# Mutating a minibinder against a bacterial solute-binding protein

A tryptophan, set beside a phenylalanine and flanked by glutamates, marked the binding site on the target, a family 3 bacterial extracellular solute-binding protein. The binder was a helical protein of 69 residues.

Target sequence: MNLKELKNHFAPTGVLRVSINLGNPVLANRSKETDEPVGVSVDLAKEFAKELGVTAEMILFDSAGKSVEAVTQEYADIGFFAIDPLRGKLINFTAPYILITGSYLVPNTSPIQSMDEIDQFNNRVVVGKGSAYDLYLTRVLKNATIIQAATSPTVVDEFVEIEAEVAAGVTQQLEFDLKRFPNHRLLPGHFMNIKQAMGVPKSKGEFAAEYLWFFVERMKESGFVARSLQRHGIKGALIAPLEGSA

Starting binder: SLRSKLLALLRQHGGLFDAFLRARFGGSDDDEESEEIRRRFMDAIQSFLSESDDDEVNSKVLEVVLVFL

Predicted complex (target, then binder):
């Protein structure tokens, strides 16, 4: 296979169409200075496009669910996702490039002391619509009610406004939101470790999947991911180890 | 397997691989330094593949890395 054939695998339209989820500001956001997308996801997309010899076109979404749909419907060529069994039916994921943690947040006055107490009747758990937390909690919670906030950054605001029992989301985002709502606390522990990976539609075939997987392993091994996290000031996210490392 | 071999390649020759790609994308592909890096990379690949008798896996490893040539 040559560069022209590789380009045709990933960028049949002549540009690499990249699905970018702005609903997770840890990984992608808009620059306040230029209003352009920035972040680790954007850095990886540009580096991959450079390797293909094409321009990256960033297709921006305000939620994880819309971002996933763009790739499964082949409106975009690649995307950046939390690994999930349901998404894995139509998307080939790489190994993770970073790990982020999910936590619960409750009012200080809440009787809830541990994660085991979340899944009870009358608990409303606010979570970002289509987020990895929405997908996971929808599968595992049997008694509690899930309330979907429009986006992950709005979860705590909605949780406070409707006086819900629990908010769920990215640990670092919840810690940031606590500054605005100091009468609240994180529960001990993490209900989920989020494995962030790149993804390509399964319809692109096995070679595209293996090539993108190897790209991610190369970006971890070379230090590109570490430098990208540092450049964007991302704290609390962990660089994922090379696949098979203990 | 293909993934195991590619990871072994990164562990053994990741720095050279990175130098090769930087030379290729840096616009200096025709100078003497870039040609030396390319030569060293090709020698490393040949040596790496000679350590295994699995011709099918070796062929797939080559397919992935030869994209850049």
């Amino acid at each position: 296979m040559n560069l022209k054939e590789l380009k045709n695998h990933f960028a049949p339209t002549g540009v690499l169409r990249v699905s970018i989820n702005l609903g997770n500001p840890v990984l992608a956001n808009r620059s306040k200075e230029t209003d352009e997308p920035v972040g680790v996801s954007v850095d990886l997309a540009k580096e991959f496009a450079k390797e293909l010899g094409v321009t990256a076109e960033m297709i921006l979404f305000d939620s994880a669910g819309k971002s996933v749909e763009a790739v499964t419907q082949e409106y975009a060529d690649i995307g950046f996702f939390a690994i999930d069994p349901l998404r894995g039916k139509l998307i080939n994921f790489t190994a993770p490039y970073i790990l982020i943690t999910g936590s619960y947040l409750v009012p200080n006055t809440s009787p809830i002391q541990s994660m085991d107490e979340i899944d009870q009747f009358n608990n409303r758990v606010v979570v970002g619509k289509g987020s990895a937390y929405d997908l996971y909690l929808t599968r595992v919670l049997k008694n509690a009610t899930i309330i979907q906030a429009a986006t992950s950054p709005t979860v705590v605001d909605e949780f406070v406004e409707i006086e819900a029992e629990v908010a769920a989301g990215v640990t670092q985002q919840l810690e940031f939101d606590l500054k605005r709502f100091p009468n609240h606390r994180l529960l001990p522990g993490h209900f989920m470790n989020i494995k962030q990976a790149m993804g390509v539609p399964k319809s692109k075939g096995e070679f595209a999947a293996e090539y993108l997987w190897f790209f991610v392993e190369r970006m971890k091994e070379s230090g590109f991911v570490a430098r990208s996290l540092q450049r964007h000031g991302i704290k609390g996210a962990l660089i994922a180890p090379l696949e098979g490392s203990a | 397997s293909l993934r195991s071999k590619l990871l072994a390649l990164l562990r053994q020759h990741g720095g050279l691989f990175d130098a090769f790609l930087r030379a290729r994308f840096g616009g200096s592909d025709d100078d003497e330094e870039s040609e030396e890096i390319r030569r060293r990379f090709m020698d490393a690949i040949q040596s790496f593949l000679s350590e295994s008798d699995d011709d099918e896996v070796n062929s797939k490893v080559l397919e992935v890395v030869l994209v850049f040539l």

All structures and changes in binding were computed rather than measured. At the start, the binder's first helix lay across target W213 and F214, and its third reached target F207 and Y211. Each candidate was made from the best design so far, called the parent. Mutations always refer to the binder.

1. V67Y and F68M altered the third helix, where V67 touched target L6 and Y211, and F68 met target E51 and Y211. Placed in the parent, the pair shifted predicted binding unfavorably. The tyrosine reached further, hydrogen bonding to target H9, while the methionine exchanged target E51 for F214 and R218. These broader contacts did not explain the decline.

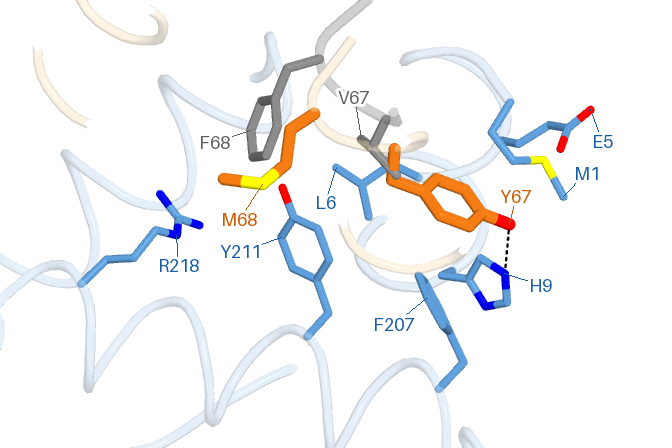
V67Y and F68M near target H9, Y211 and R218, with old side chains gray, new ones orange and target residues blue. Only one of the repeated predictions is pictured each time, with dashes for its possible hydrogen bonds; the discussion ignores those that don't recur across predictions.

2. L6N, E63Q and L66K came together. Binder L6 had rested on target W213 and F214, E63 lay against target F207, and L66 grazed target M1. The variant was predicted to be far less able to bind, and it could not be placed reliably. A polar asparagine may have suited the aromatic patch poorly, although its effect was not isolated.

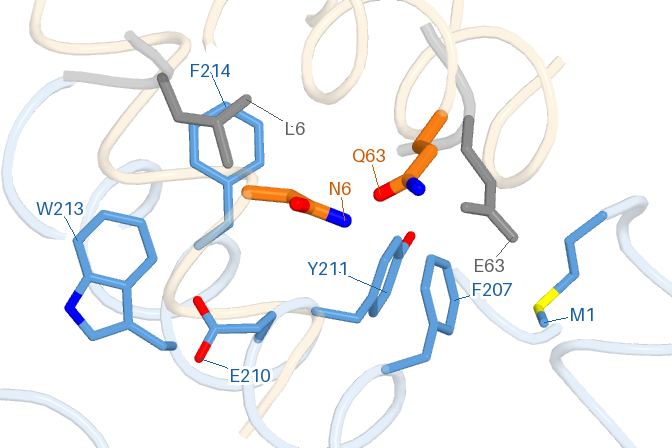
L6N and E63Q laid onto the parent's pose, near target F207, W213 and F214.

3. L21V shortened a first-helix leucine touching target R218, and F68Y added a hydroxyl to the ring beside target E51 and Y211. Grafting both onto the parent left its modelled grip about the same, and neither was kept. The valine met target E51, while the tyrosine lay against target Y211 and F214 and hydrogen bonded to R218. Gains and losses may have cancelled.

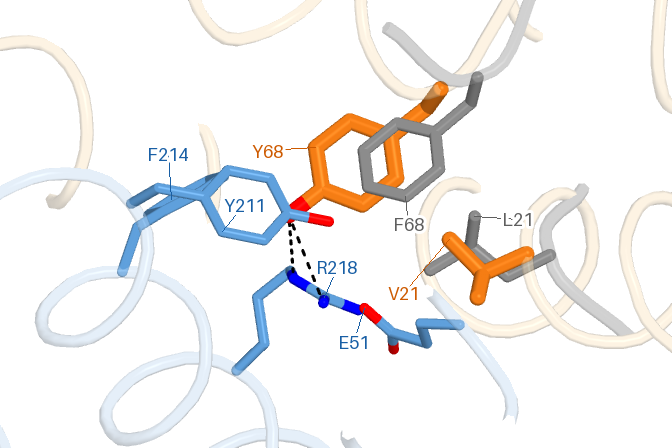
F68Y and L21V beside target E51, Y211, F214 and R218.

4. R3K replaced a first-helix arginine that lay against target W213 and formed salt bridges with E210 and E243. The prediction was a far worse binder, with no dependable placement. Since lysine preserved the charge, the site probably needed arginine's flat guanidinium group, which can span carboxylates and stack on aromatic rings.

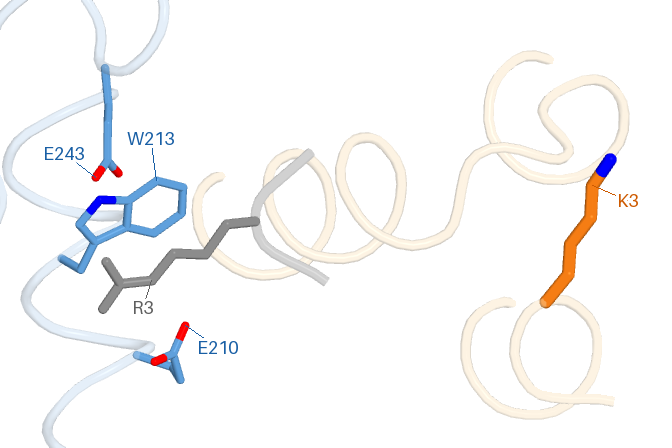
R3K laid onto the parent's pose, near target E210, W213 and E243.

5. L7V shortened a first-helix side chain touching target W213, E217 and E243. Predicted binding improved, and this candidate became the parent. Valine stayed against target W213, gained L242 and withdrew from the glutamates, plausibly giving its hydrocarbon surface better-matched neighbors.

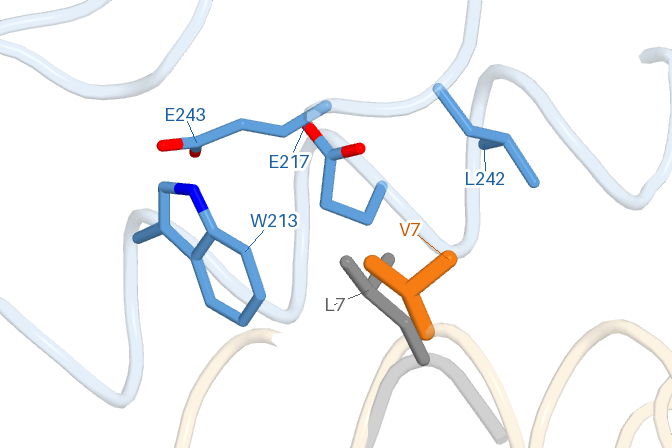
L7V among target W213, E217, L242 and E243.

6. F25I in the first helix joined V57E and V64I in the third. Binder F25 had touched target E51, V57 had no lasting contact, and V64 met target F214. Binding rose, according to the model, and all three were carried forward. Binder I25 added target K50, I64 added target F207, and E57 still lacked a steady partner. Fuller packing may have helped, but no single mutation could be credited.

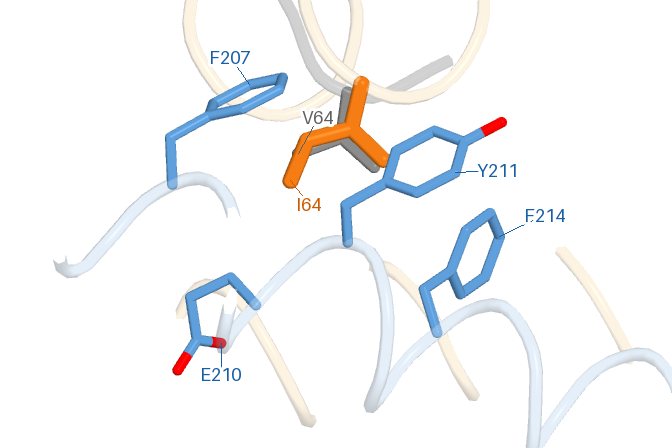
V64I beside target F207, E210, Y211 and F214.

7. I64A trimmed the isoleucine touching target F207 and F214 to a methyl side chain. In the parent, it shifted computed binding unfavorably. Alanine made no steady contact, binder E63 lost target F207, and binder V67 and F68 lost their respective backbone hydrogen bond and packing with target L3. Bulk at position 64 apparently helped seat the third helix.

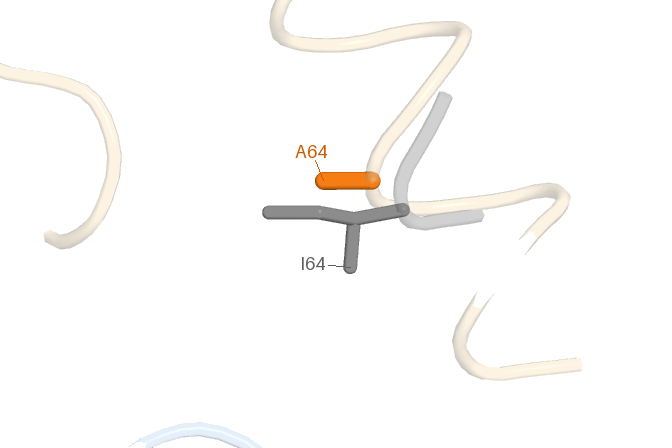
I64A, with the parent laid onto the candidate's pose.

8. L2H, R22Y and F68Y were combined. In the first helix, L2 grazed target E210 and R22 sat near the like-charged target R227; in the third, F68 touched target L3, E51 and Y211. The variant was expected to be much less able to bind, and no reliable complex emerged to show why. F68Y had been tolerated alongside L21V, which cast some suspicion on the other mutations, although the parent had since changed.

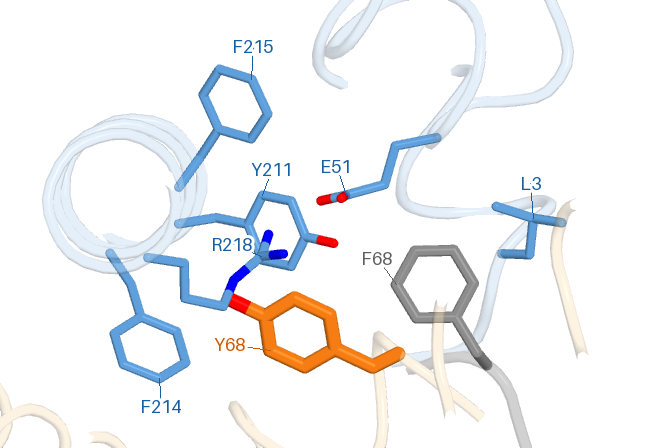
F68Y laid onto the parent's pose, near target L3, E51, Y211 and R218.

9. L2K and I64A replaced the leucine brushing target E210 and the isoleucine against target F207 and F214. Grafting them onto the parent greatly loosened its predicted grip and left its placement uncertain. Because I64A alone had cost less, the lysine seemed to add harm, which the leucine's marginal contact did not explain.

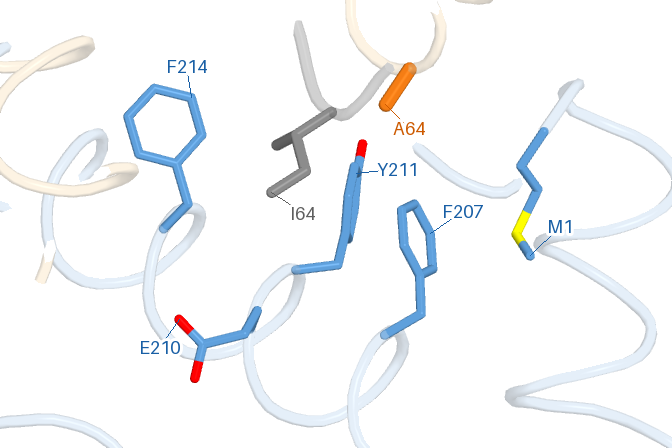
I64A laid onto the parent's pose, near target F207, Y211 and F214.

10. L6A cut back the binder leucine resting on target W213 and F214. The result was a worse predicted binder. Alanine still touched both rings, but binder E63 lost target F207. The smaller side chain probably buried less of the aromatic surface.

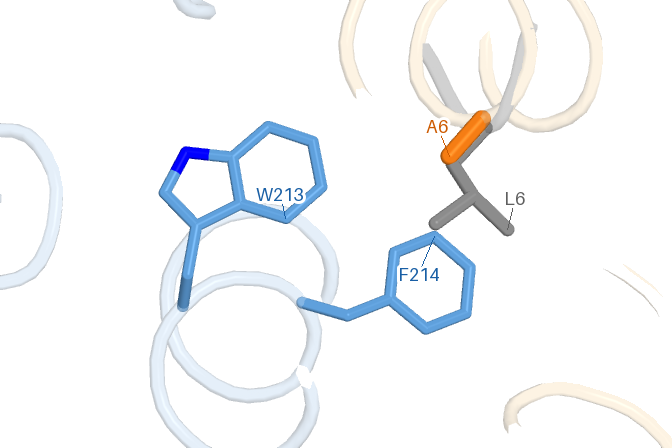
L6A beside target W213 and F214.

11. R3P, G15M and F68M were made together. Binder R3 had bridged target E210 and E243 beside W213, G15 grazed target E221, and F68 met target L3, E51 and Y211. Modelled binding deteriorated relative to the parent. Proline retained only target W213, binder M15 found no steady partner, and M68 touched target Y211 and R218. The lost salt bridges were a likely contributor, though not separable from the other changes.

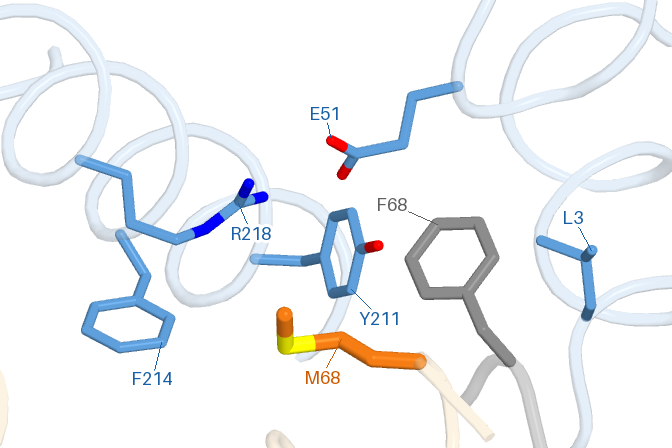
F68M near target L3, E51, Y211 and R218.

12. L6W enlarged the binder residue on target W213 and F214, while E63L removed a charge beside target F207. Binding dropped, according to the model. Both new side chains kept those partners, but binder F17 lost target R218, and binder V67 lost its backbone hydrogen bond to target L3. The bulky tryptophan may have displaced the helices, although E63L could also have been responsible.

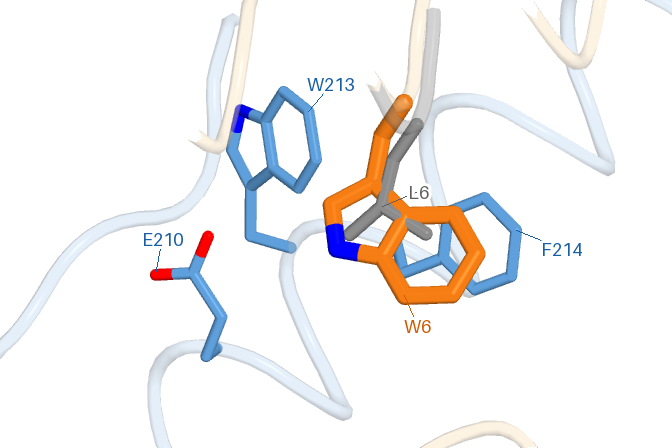
L6W beside target E210, W213 and F214.

13. R3M replaced the arginine paired with target E210 and E243, and L10V shortened a first-helix leucine touching target F214, E217, R218 and E221. Together they shifted predicted binding very unfavorably. Valine kept the leucine's partners, whereas methionine touched target W213 without forming salt bridges. This pointed again to the arginine, without clearing L10V.

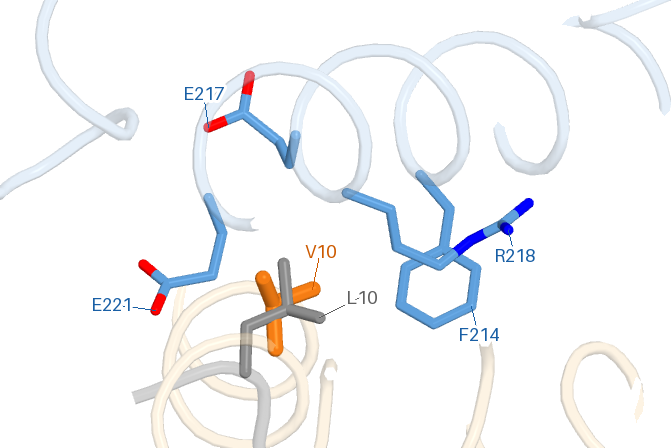
L10V among target F214, E217, R218 and E221.

14. L10A removed most of the same leucine from its place among target F214, E217, R218 and E221. The variant was predicted to be less able to bind. Alanine reached only target R218, and binder R3 lost its salt bridge to target E243. Leucine probably both filled this space and steadied the first helix.

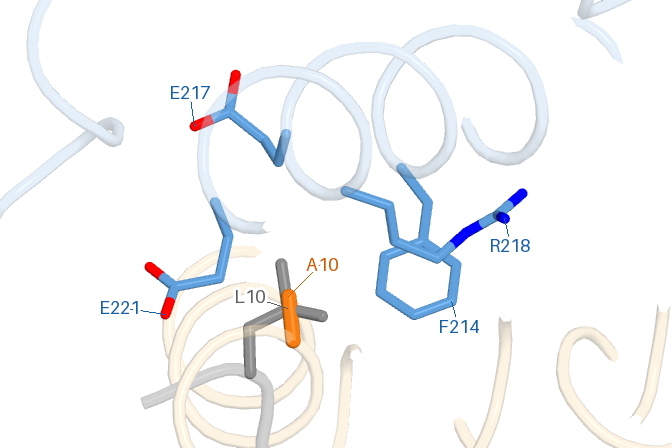
L10A near target F214, E217, R218 and E221.

15. R11K changed a first-helix arginine that touched target L242 and hydrogen bonded to S245, while I64L reshaped the side chain against target F207 and F214. Computed binding improved over the parent, and both were kept. Lysine preserved the arginine's contacts; leucine retained target F207 and exchanged F214 for E210 and Y211. Leucine's branching may have fitted better, but neither mutation was tested alone.

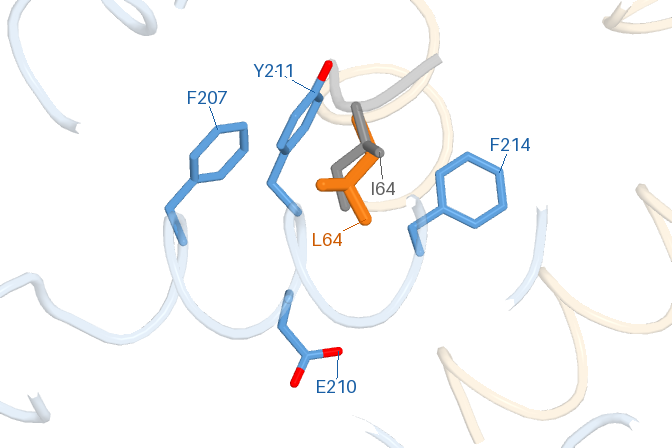
I64L among target F207, E210, Y211 and F214.

Candidate 15 was the best design overall. It carried L7V, R11K, F25I, V57E and V64L relative to the start, and was predicted to bind far better, with a confidently modelled interface.

Final binder: SLRSKLVALLKQHGGLFDAFLRARIGGSDDDEESEEIRRRFMDAIQSFLSESDDDEENSKVLELVLVFL

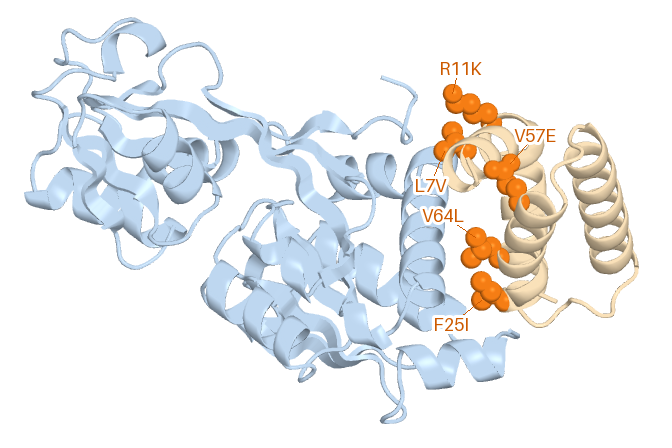
The final complex, with the target pale blue, the binder pale orange and side chains that differ from the start as orange spheres.

On the binder's first helix, the predictions favored arginine at position 3, bridging target E210 and E243, followed by an aliphatic stripe: leucine at 6 on target W213 and F214, valine at 7 against target W213 and L242, and leucine at 10 by target F214 and R218. Binder F17 and L21 also met target R218. Binder K11 and I25 extended the interface, though each arrived with other mutations.

On the third helix, the predictions favored a large aliphatic residue at position 64, with leucine against target F207 and Y211 in the best design. Around it, binder E63 met target F207, while V67 and F68 covered target Y211. The predictions argued against replacing binder R3, even with lysine, and against alanine at positions 6, 10 or 64. Less certainly, since the evidence came from combined mutations, they also disfavored polar or very bulky residues at 6, lysine at 2 and methionine at 68.